# Mutations in a minibinder against a Sphingomonadaceae polyketide cyclase

The binder covered a largely hydrophobic surface on a polyketide cyclase from Sphingomonadaceae, formed by a helical stretch near the target's C-terminus and by neighbouring loop and strand residues. All structures and outcomes here came from computational prediction, and none was measured in an experiment.

Target sequence: MTDLPLHFEATTIIDGSAESVFAVADEPDLLTRHMSEPSLMMGGGSMQCKLDGLAGKAVGSVIRLTGKGFGFAIALDEIIEERAPPLRKVWATIGTPQLVVIRDYRMGFEIAEVVMGCQLRVWIDYALPRSGVRHGLGRLLAPTFARWCVENMLHEVQSQHEGSAH

Starting binder, 63 residues: PFSGFSADEIKQFFKIAYGFLGALGYPEKAEEFAEKFEEVKENPEDFDEVYDELEELFLELLQ

The two are predicted to dock like this:
């Protein structure tokens, strides 16, 4: 992946089986389900998720994300590159994403069974915009945004899995 | 003058930085940088210093 030089990852422990954690993490609208209404992290904007016939649950499935952030239109397609239930999934932007602080990304998760449940690892590889004010914004804000994406996914999986188990 | 940014690009920069600080729970810092944008409009040569200040702030927040 020579084109995506920046990286962030984080892990958490979830009290559950790999299968139960994967089922929650595998939902393609996991993050956008709570972002269909305006939010502060989106600068008062929101995001919508549209699925193809494979529903984000097979390699080659395309997920279309549209919305607004900070007064800018956001539009991108993601493609599922790897999916190995119950242990891992990888997706990446394709084409020419319309984003603000990053150019493009690959993101994924991995699940490893441990003594007290599962370790869920979420990661993102990304690149900054190539030039101009967007590059300056990216140098400044993209690490925070990447951290937010990873940590929000970890927390959302943990929260929804915990709610399902009780 | 900062040769990499137009006036519209500087405006967009501050709008986005303001939004990120608010979303991260730092509305007072967001207002401070909104005021700095007003100063930069009158003195564009100050943008590099304001960018450095904002960079330092975000580095602190990531810790």

In the starting model, binder helix 1 laid F13, I16 and F20 across target F70, F72, L137, L140, L141 and F145, while helix 3 gathered L54, E55 and F58 around target L140. Each mutant was made from, and compared with, the parent sequence, meaning the best design up to that point. All mutations were in the binder.

Mutant 1. Q12L had no appreciable effect on predicted binding. Binder Q12, in helix 1, had rested against target F72, whereas the leucine found no lasting partner. Elsewhere, binder F2 reached target R139 and binder L24 reached target W148. The glutamine's contact was apparently either dispensable or offset by these gains, and the parent sequence was kept.

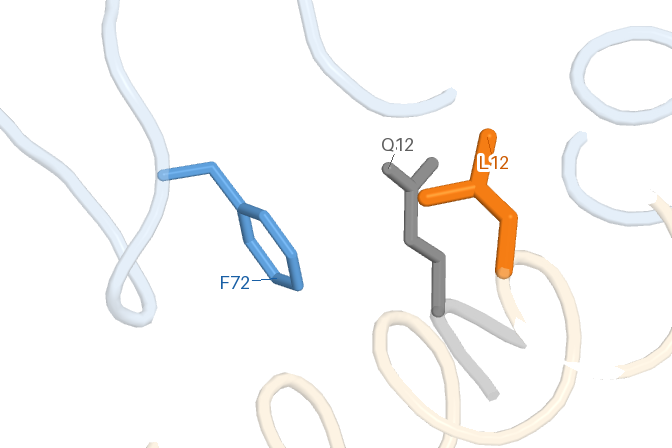
Q12L beside target F72, with the old side chain in gray, the new one in orange and target residues in blue. In every panel, a dashed line is a polar contact in that particular model; a bond that most other predictions lack is treated as absent in the text.

Mutant 2. Judged against the parent sequence, the E55L mutant's predicted hold on the target was looser. Binder E55, in helix 3, had lain against target L140, and with leucine the binder could not be placed reliably. A hydrophobic neighbour was evidently no guarantee that leucine would suit, perhaps because the glutamate's charge was useful here. E55 stayed.

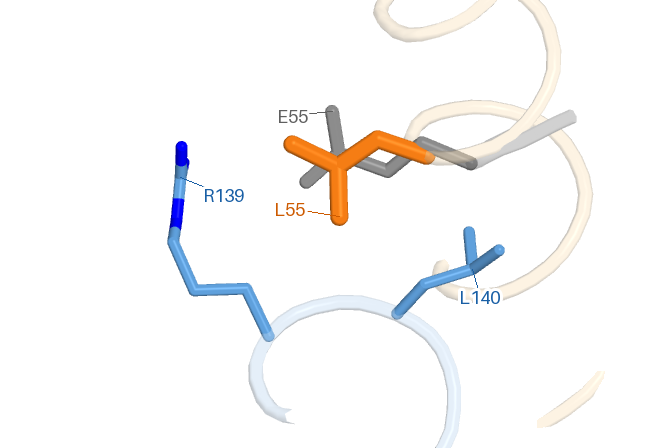
E55L with target R139 and L140.

Mutant 3. K15F and L54V together weakened predicted affinity for the target. Binder K15, in helix 1, had only grazed target F70 and G71, while L54, in helix 3, had pressed on target L140. The mutant had no dependable bound arrangement. The shorter valine, which also favors helices less, may have been responsible, but the mutations were not separated and both were dropped.

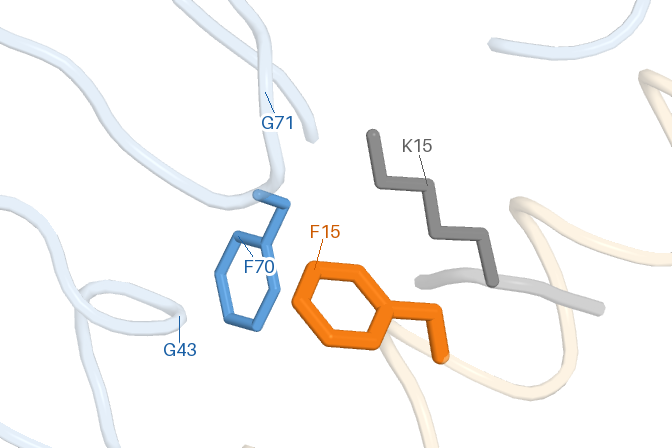
K15F near target G43, F70 and G71.

Mutant 4. E9S appeared to have no real effect on modelled binding. Binder E9, in helix 1, had leaned on target V133, which the shorter serine scarcely reached. Other contacts shifted both ways: binder F33 gained target L140, for example, while binder I16 lost target F70. A long acidic side chain seemed unnecessary here, but the mutation was not adopted.

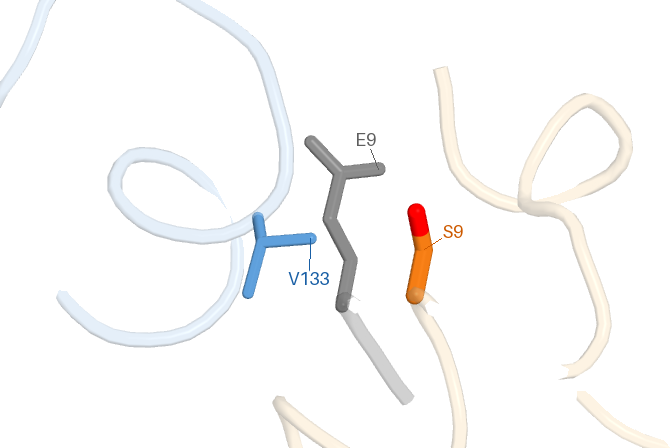
E9S next to target V133.

Mutant 5. With F13W and Q63M, predicted binding worsened. Binder F13, in helix 1, had nestled among target V133, L137 and L140, whereas the terminal Q63 had only brushed target R147. No convincing complex emerged. Crowding by the larger tryptophan was a plausible cause, although a contribution from Q63M could not be excluded. Neither was kept.

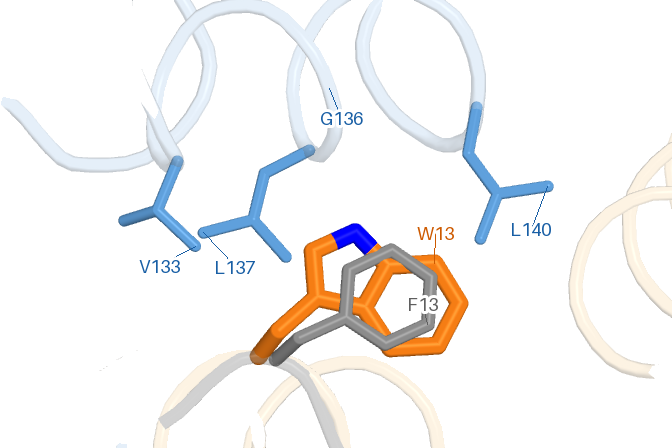
F13W among target V133, G136, L137 and L140.

Mutant 6. Computationally, the binder carrying L24M bound more favorably than the parent sequence. Binder L24, near the end of helix 1, had touched target T144, and the methionine instead met target F145 and W148. Its flexible, sulfur-containing side chain probably fitted these aromatic rings better. Binder F33 also gained target L140, although binder F13 and I16 lost some contacts. L24M was carried forward.

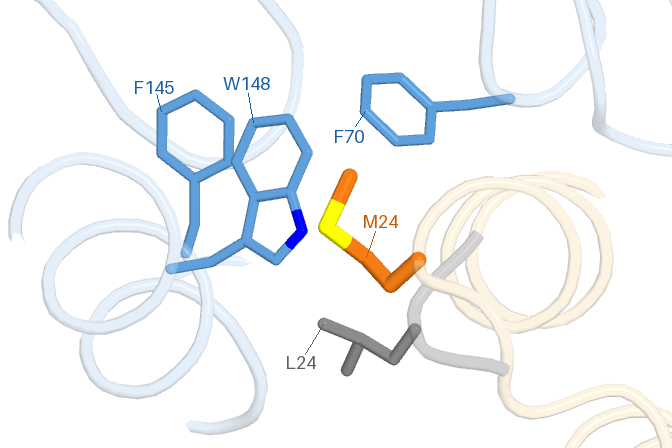
L24M with target F70, F145 and W148, the old binder superimposed on the new pose.

Mutant 7. F5L combined with M24L weakened predicted binding. Binder F5, in the N-terminal loop, had covered target G132 and V133, and binder M24 had engaged target F145 and W148. The mutant's placement was uncertain. Undoing the preceding methionine gain could have explained the decline, so little could be concluded about F5L. The parent sequence retained F5 and M24.

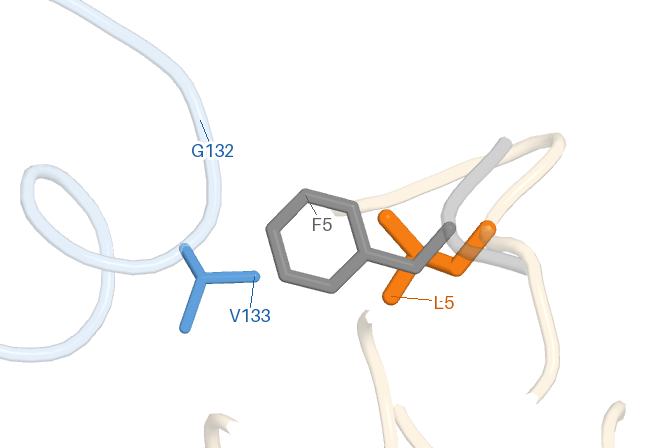
F5L by target G132 and V133, the mutant superimposed on the earlier design's pose.

Mutant 8. With A17T and F58M, the modelled hold on the target was firmer than that of the parent sequence. In helix 1, binder A17 had hardly reached target L141, and threonine closed the gap. In helix 3, methionine preserved the phenylalanine's contacts with target L140 and L141. Binder F13 also regained target L140. A closer fit around these leucines was the likely benefit, though neither mutation could be credited alone. Both entered the parent sequence.

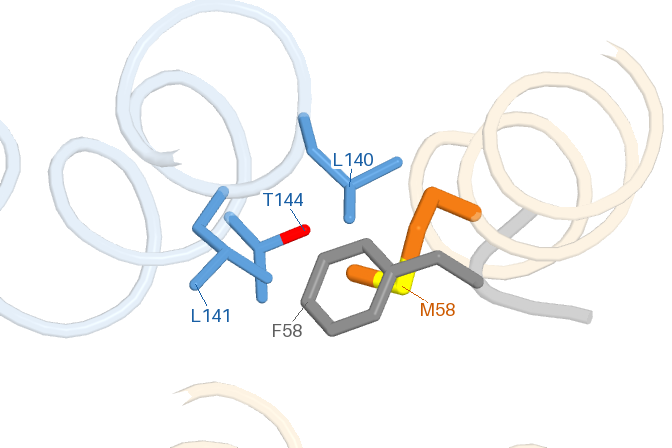
F58M with target L140, L141 and T144.

Mutant 9. F5I left predicted affinity about where it was. Binder F5 had lain over target G132 and V133, but isoleucine made no persistent contact. Binder E9 also lost target V133, while binder Y51 gained target L140. As with E9S, loosening this end of the interface cost little, suggesting that it was peripheral. F5 was retained.

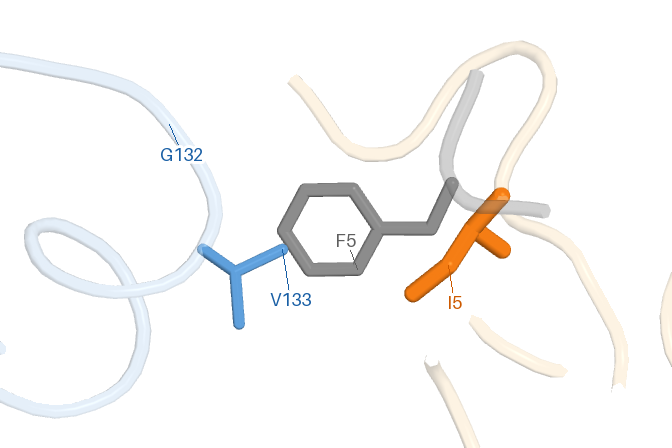
F5I beside target G132 and V133.

Mutant 10. A23L with E55I appeared to impair modelled binding severely. Binder A23, in helix 1, had sat against target F70. Binder E55, in this parent sequence, had formed a salt bridge with target R139 as well as touching L140. The mutant could not be positioned with confidence. Losing the charge fitted the earlier E55L result, and leucine may additionally have been too bulky at position 23. Both were discarded.

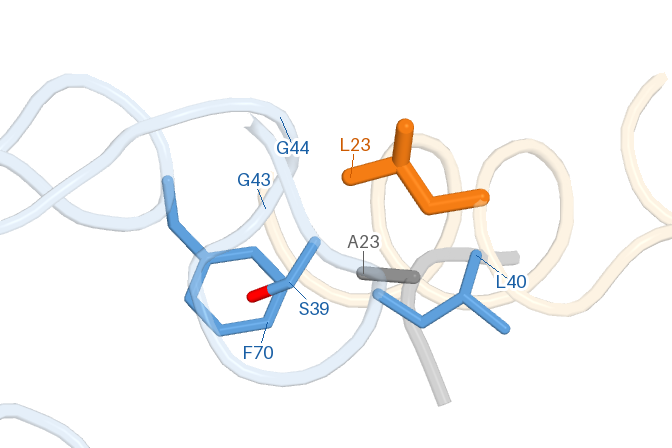
A23L near target S39, L40, G43, G44 and F70.

Mutant 11. With F20V and F33W, computed binding worsened sharply. Binder F20, in helix 1, had occupied a hydrophobic cluster of target F70, V101, L141 and F145, and binder F33, in helix 2, had met target L140. No reliable complex was predicted. Valine was probably too small to span the cluster, though tryptophan might also have disturbed the helical bundle. The parent sequence stood.

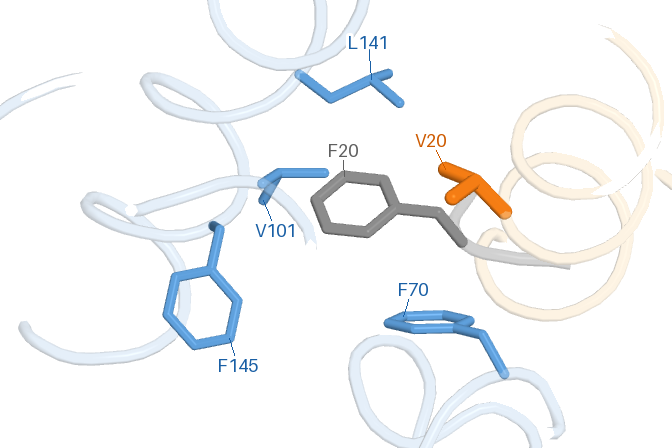
F20V among target F70, V101, L141 and F145.

Mutant 12. In the computation, the binder carrying L61F and L62F bound less favorably than the parent sequence. At the end of helix 3, binder position 61 remained marginal to the interface, while position 62 moved from target P143 to T144 and R147. Binder F13 gained target V133, but it and F33 lost target L140, and binder T17 lost target L141. The added rings may have shifted the binder off these central leucines. Neither was adopted.

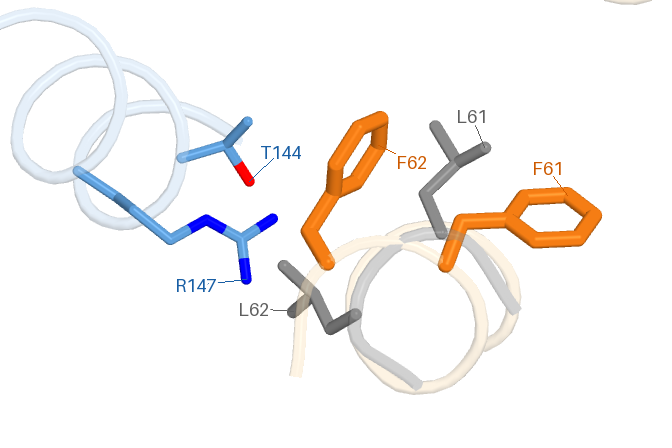
L61F and L62F with target T144 and R147, the old binder superimposed on the new pose.

Mutant 13. T17Y together with F20W weakened predicted binding. The binder's new tyrosine touched target L140 as well as L141. The tryptophan kept the phenylalanine's partners and added a hydrogen bond to target T144, while binder Y51 replaced F33 against target L140. These contacts did not explain the decline, although enlarging side chains one helical turn apart could have introduced strain. Both mutations were set aside.

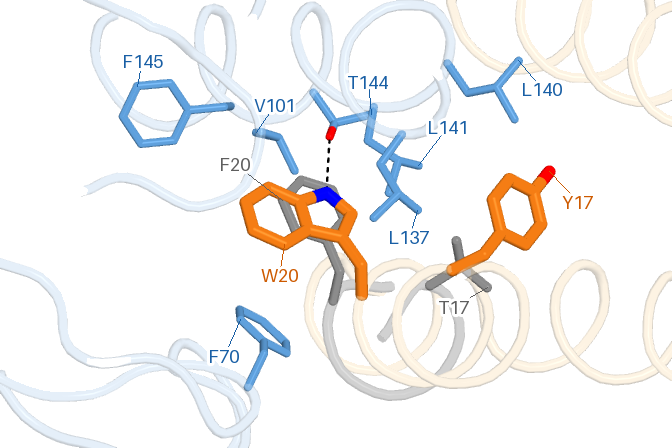
T17Y and F20W with target F70, V101, L137, L140, L141, T144 and F145.

Mutant 14. Relative to the parent sequence, the F20D mutant's predicted grip was far looser. Binder F20 had been surrounded by target F70, V101, L141 and F145, and with aspartate no trustworthy binding mode remained. The substitution presumably both removed the ring's packing and offered a charge to a nonpolar site. This single mutation isolated the importance of position 20, and F20 stayed.

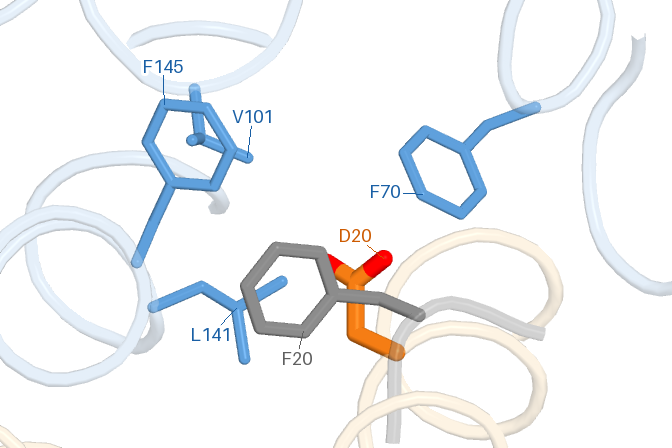
F20D among target F70, V101, L141 and F145, the mutant superimposed on the earlier design's pose.

Mutant 15. A23V and L54M greatly improved predicted affinity for the target. Binder V23 kept the alanine's contact with target F70 and extended to W148, while binder M54 lay on target L140 as the leucine had. Nearby, binder F20 picked up target V100, and binder M24 settled against target T144 and F145. Modest changes in shape seemed to have tightened the packing, but each mutation's share was unknown. Both were carried forward.

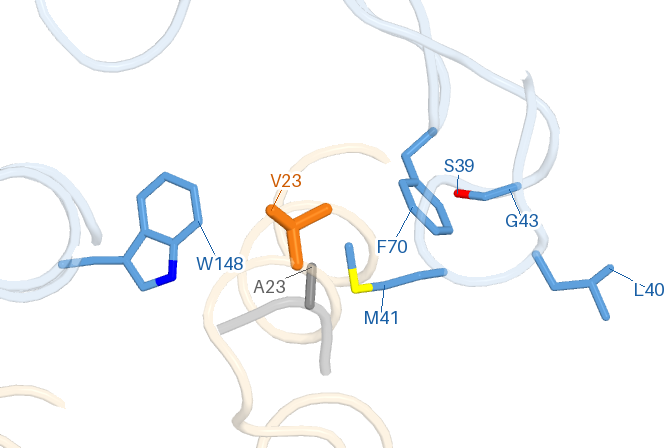
A23V with target S39, L40, M41, G43, F70 and W148.

Mutant 16. F20W appeared to make little difference to computed binding. The tryptophan retained target V100, V101, L141 and F145 and hydrogen-bonded to T144. That gain may have been cancelled as binder V23 lost target W148, binder M24 lost target F145 and binder M58 lost target T144. The tolerance of tryptophan, albeit in a different parent sequence, pointed to T17Y or the pairing as the problem in mutant 13. F20 was kept.

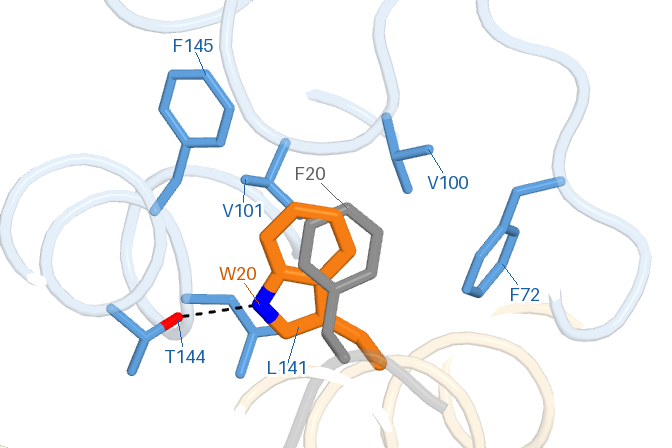
F20W with target F72, V100, V101, L141, T144 and F145.

The best design overall was mutant 15, which carried A17T, A23V, L24M, L54M and F58M. Its interface was modelled with confidence, and it was predicted to bind far better than the starting design.

Final sequence: PFSGFSADEIKQFFKITYGFLGVMGYPEKAEEFAEKFEEVKENPEDFDEVYDEMEELMLELLQ

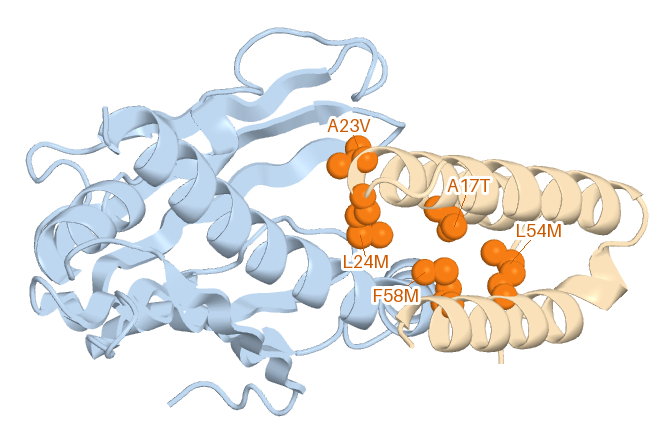
The whole final complex, with the target in pale blue, the binder in pale orange and the side chains that differ from the start as orange spheres.

For this target, the predictions favored a closely fitted hydrophobic face built around an aromatic residue at binder position 20, where phenylalanine or tryptophan met target V100, V101, L141 and F145. Beside it, methionine was preferred to leucine at binder position 24, against target F145 and W148. Small side chains at binder positions 17 and 23 and flexible ones on helix 3 were favored as pairs, T17 with M58 and V23 with M54, together covering target F70, L140, L141 and W148. Binder F13 and I16 continued this face over target L137. At its polar border, the predictions favored glutamate at binder position 55, opposite target R139, and binder Y51 hydrogen-bonded to the target backbone. Binder positions 5, 9 and 12 tolerated the substitutions tried alone.

The clearest things to avoid, by these predictions, were aspartate at binder position 20 and an aliphatic replacement for E55. On weaker evidence from paired mutations, they also disfavored shrinking position 20 or 54 to valine and adding much bulk at positions 13, 17, 23, 33, 61 and 62.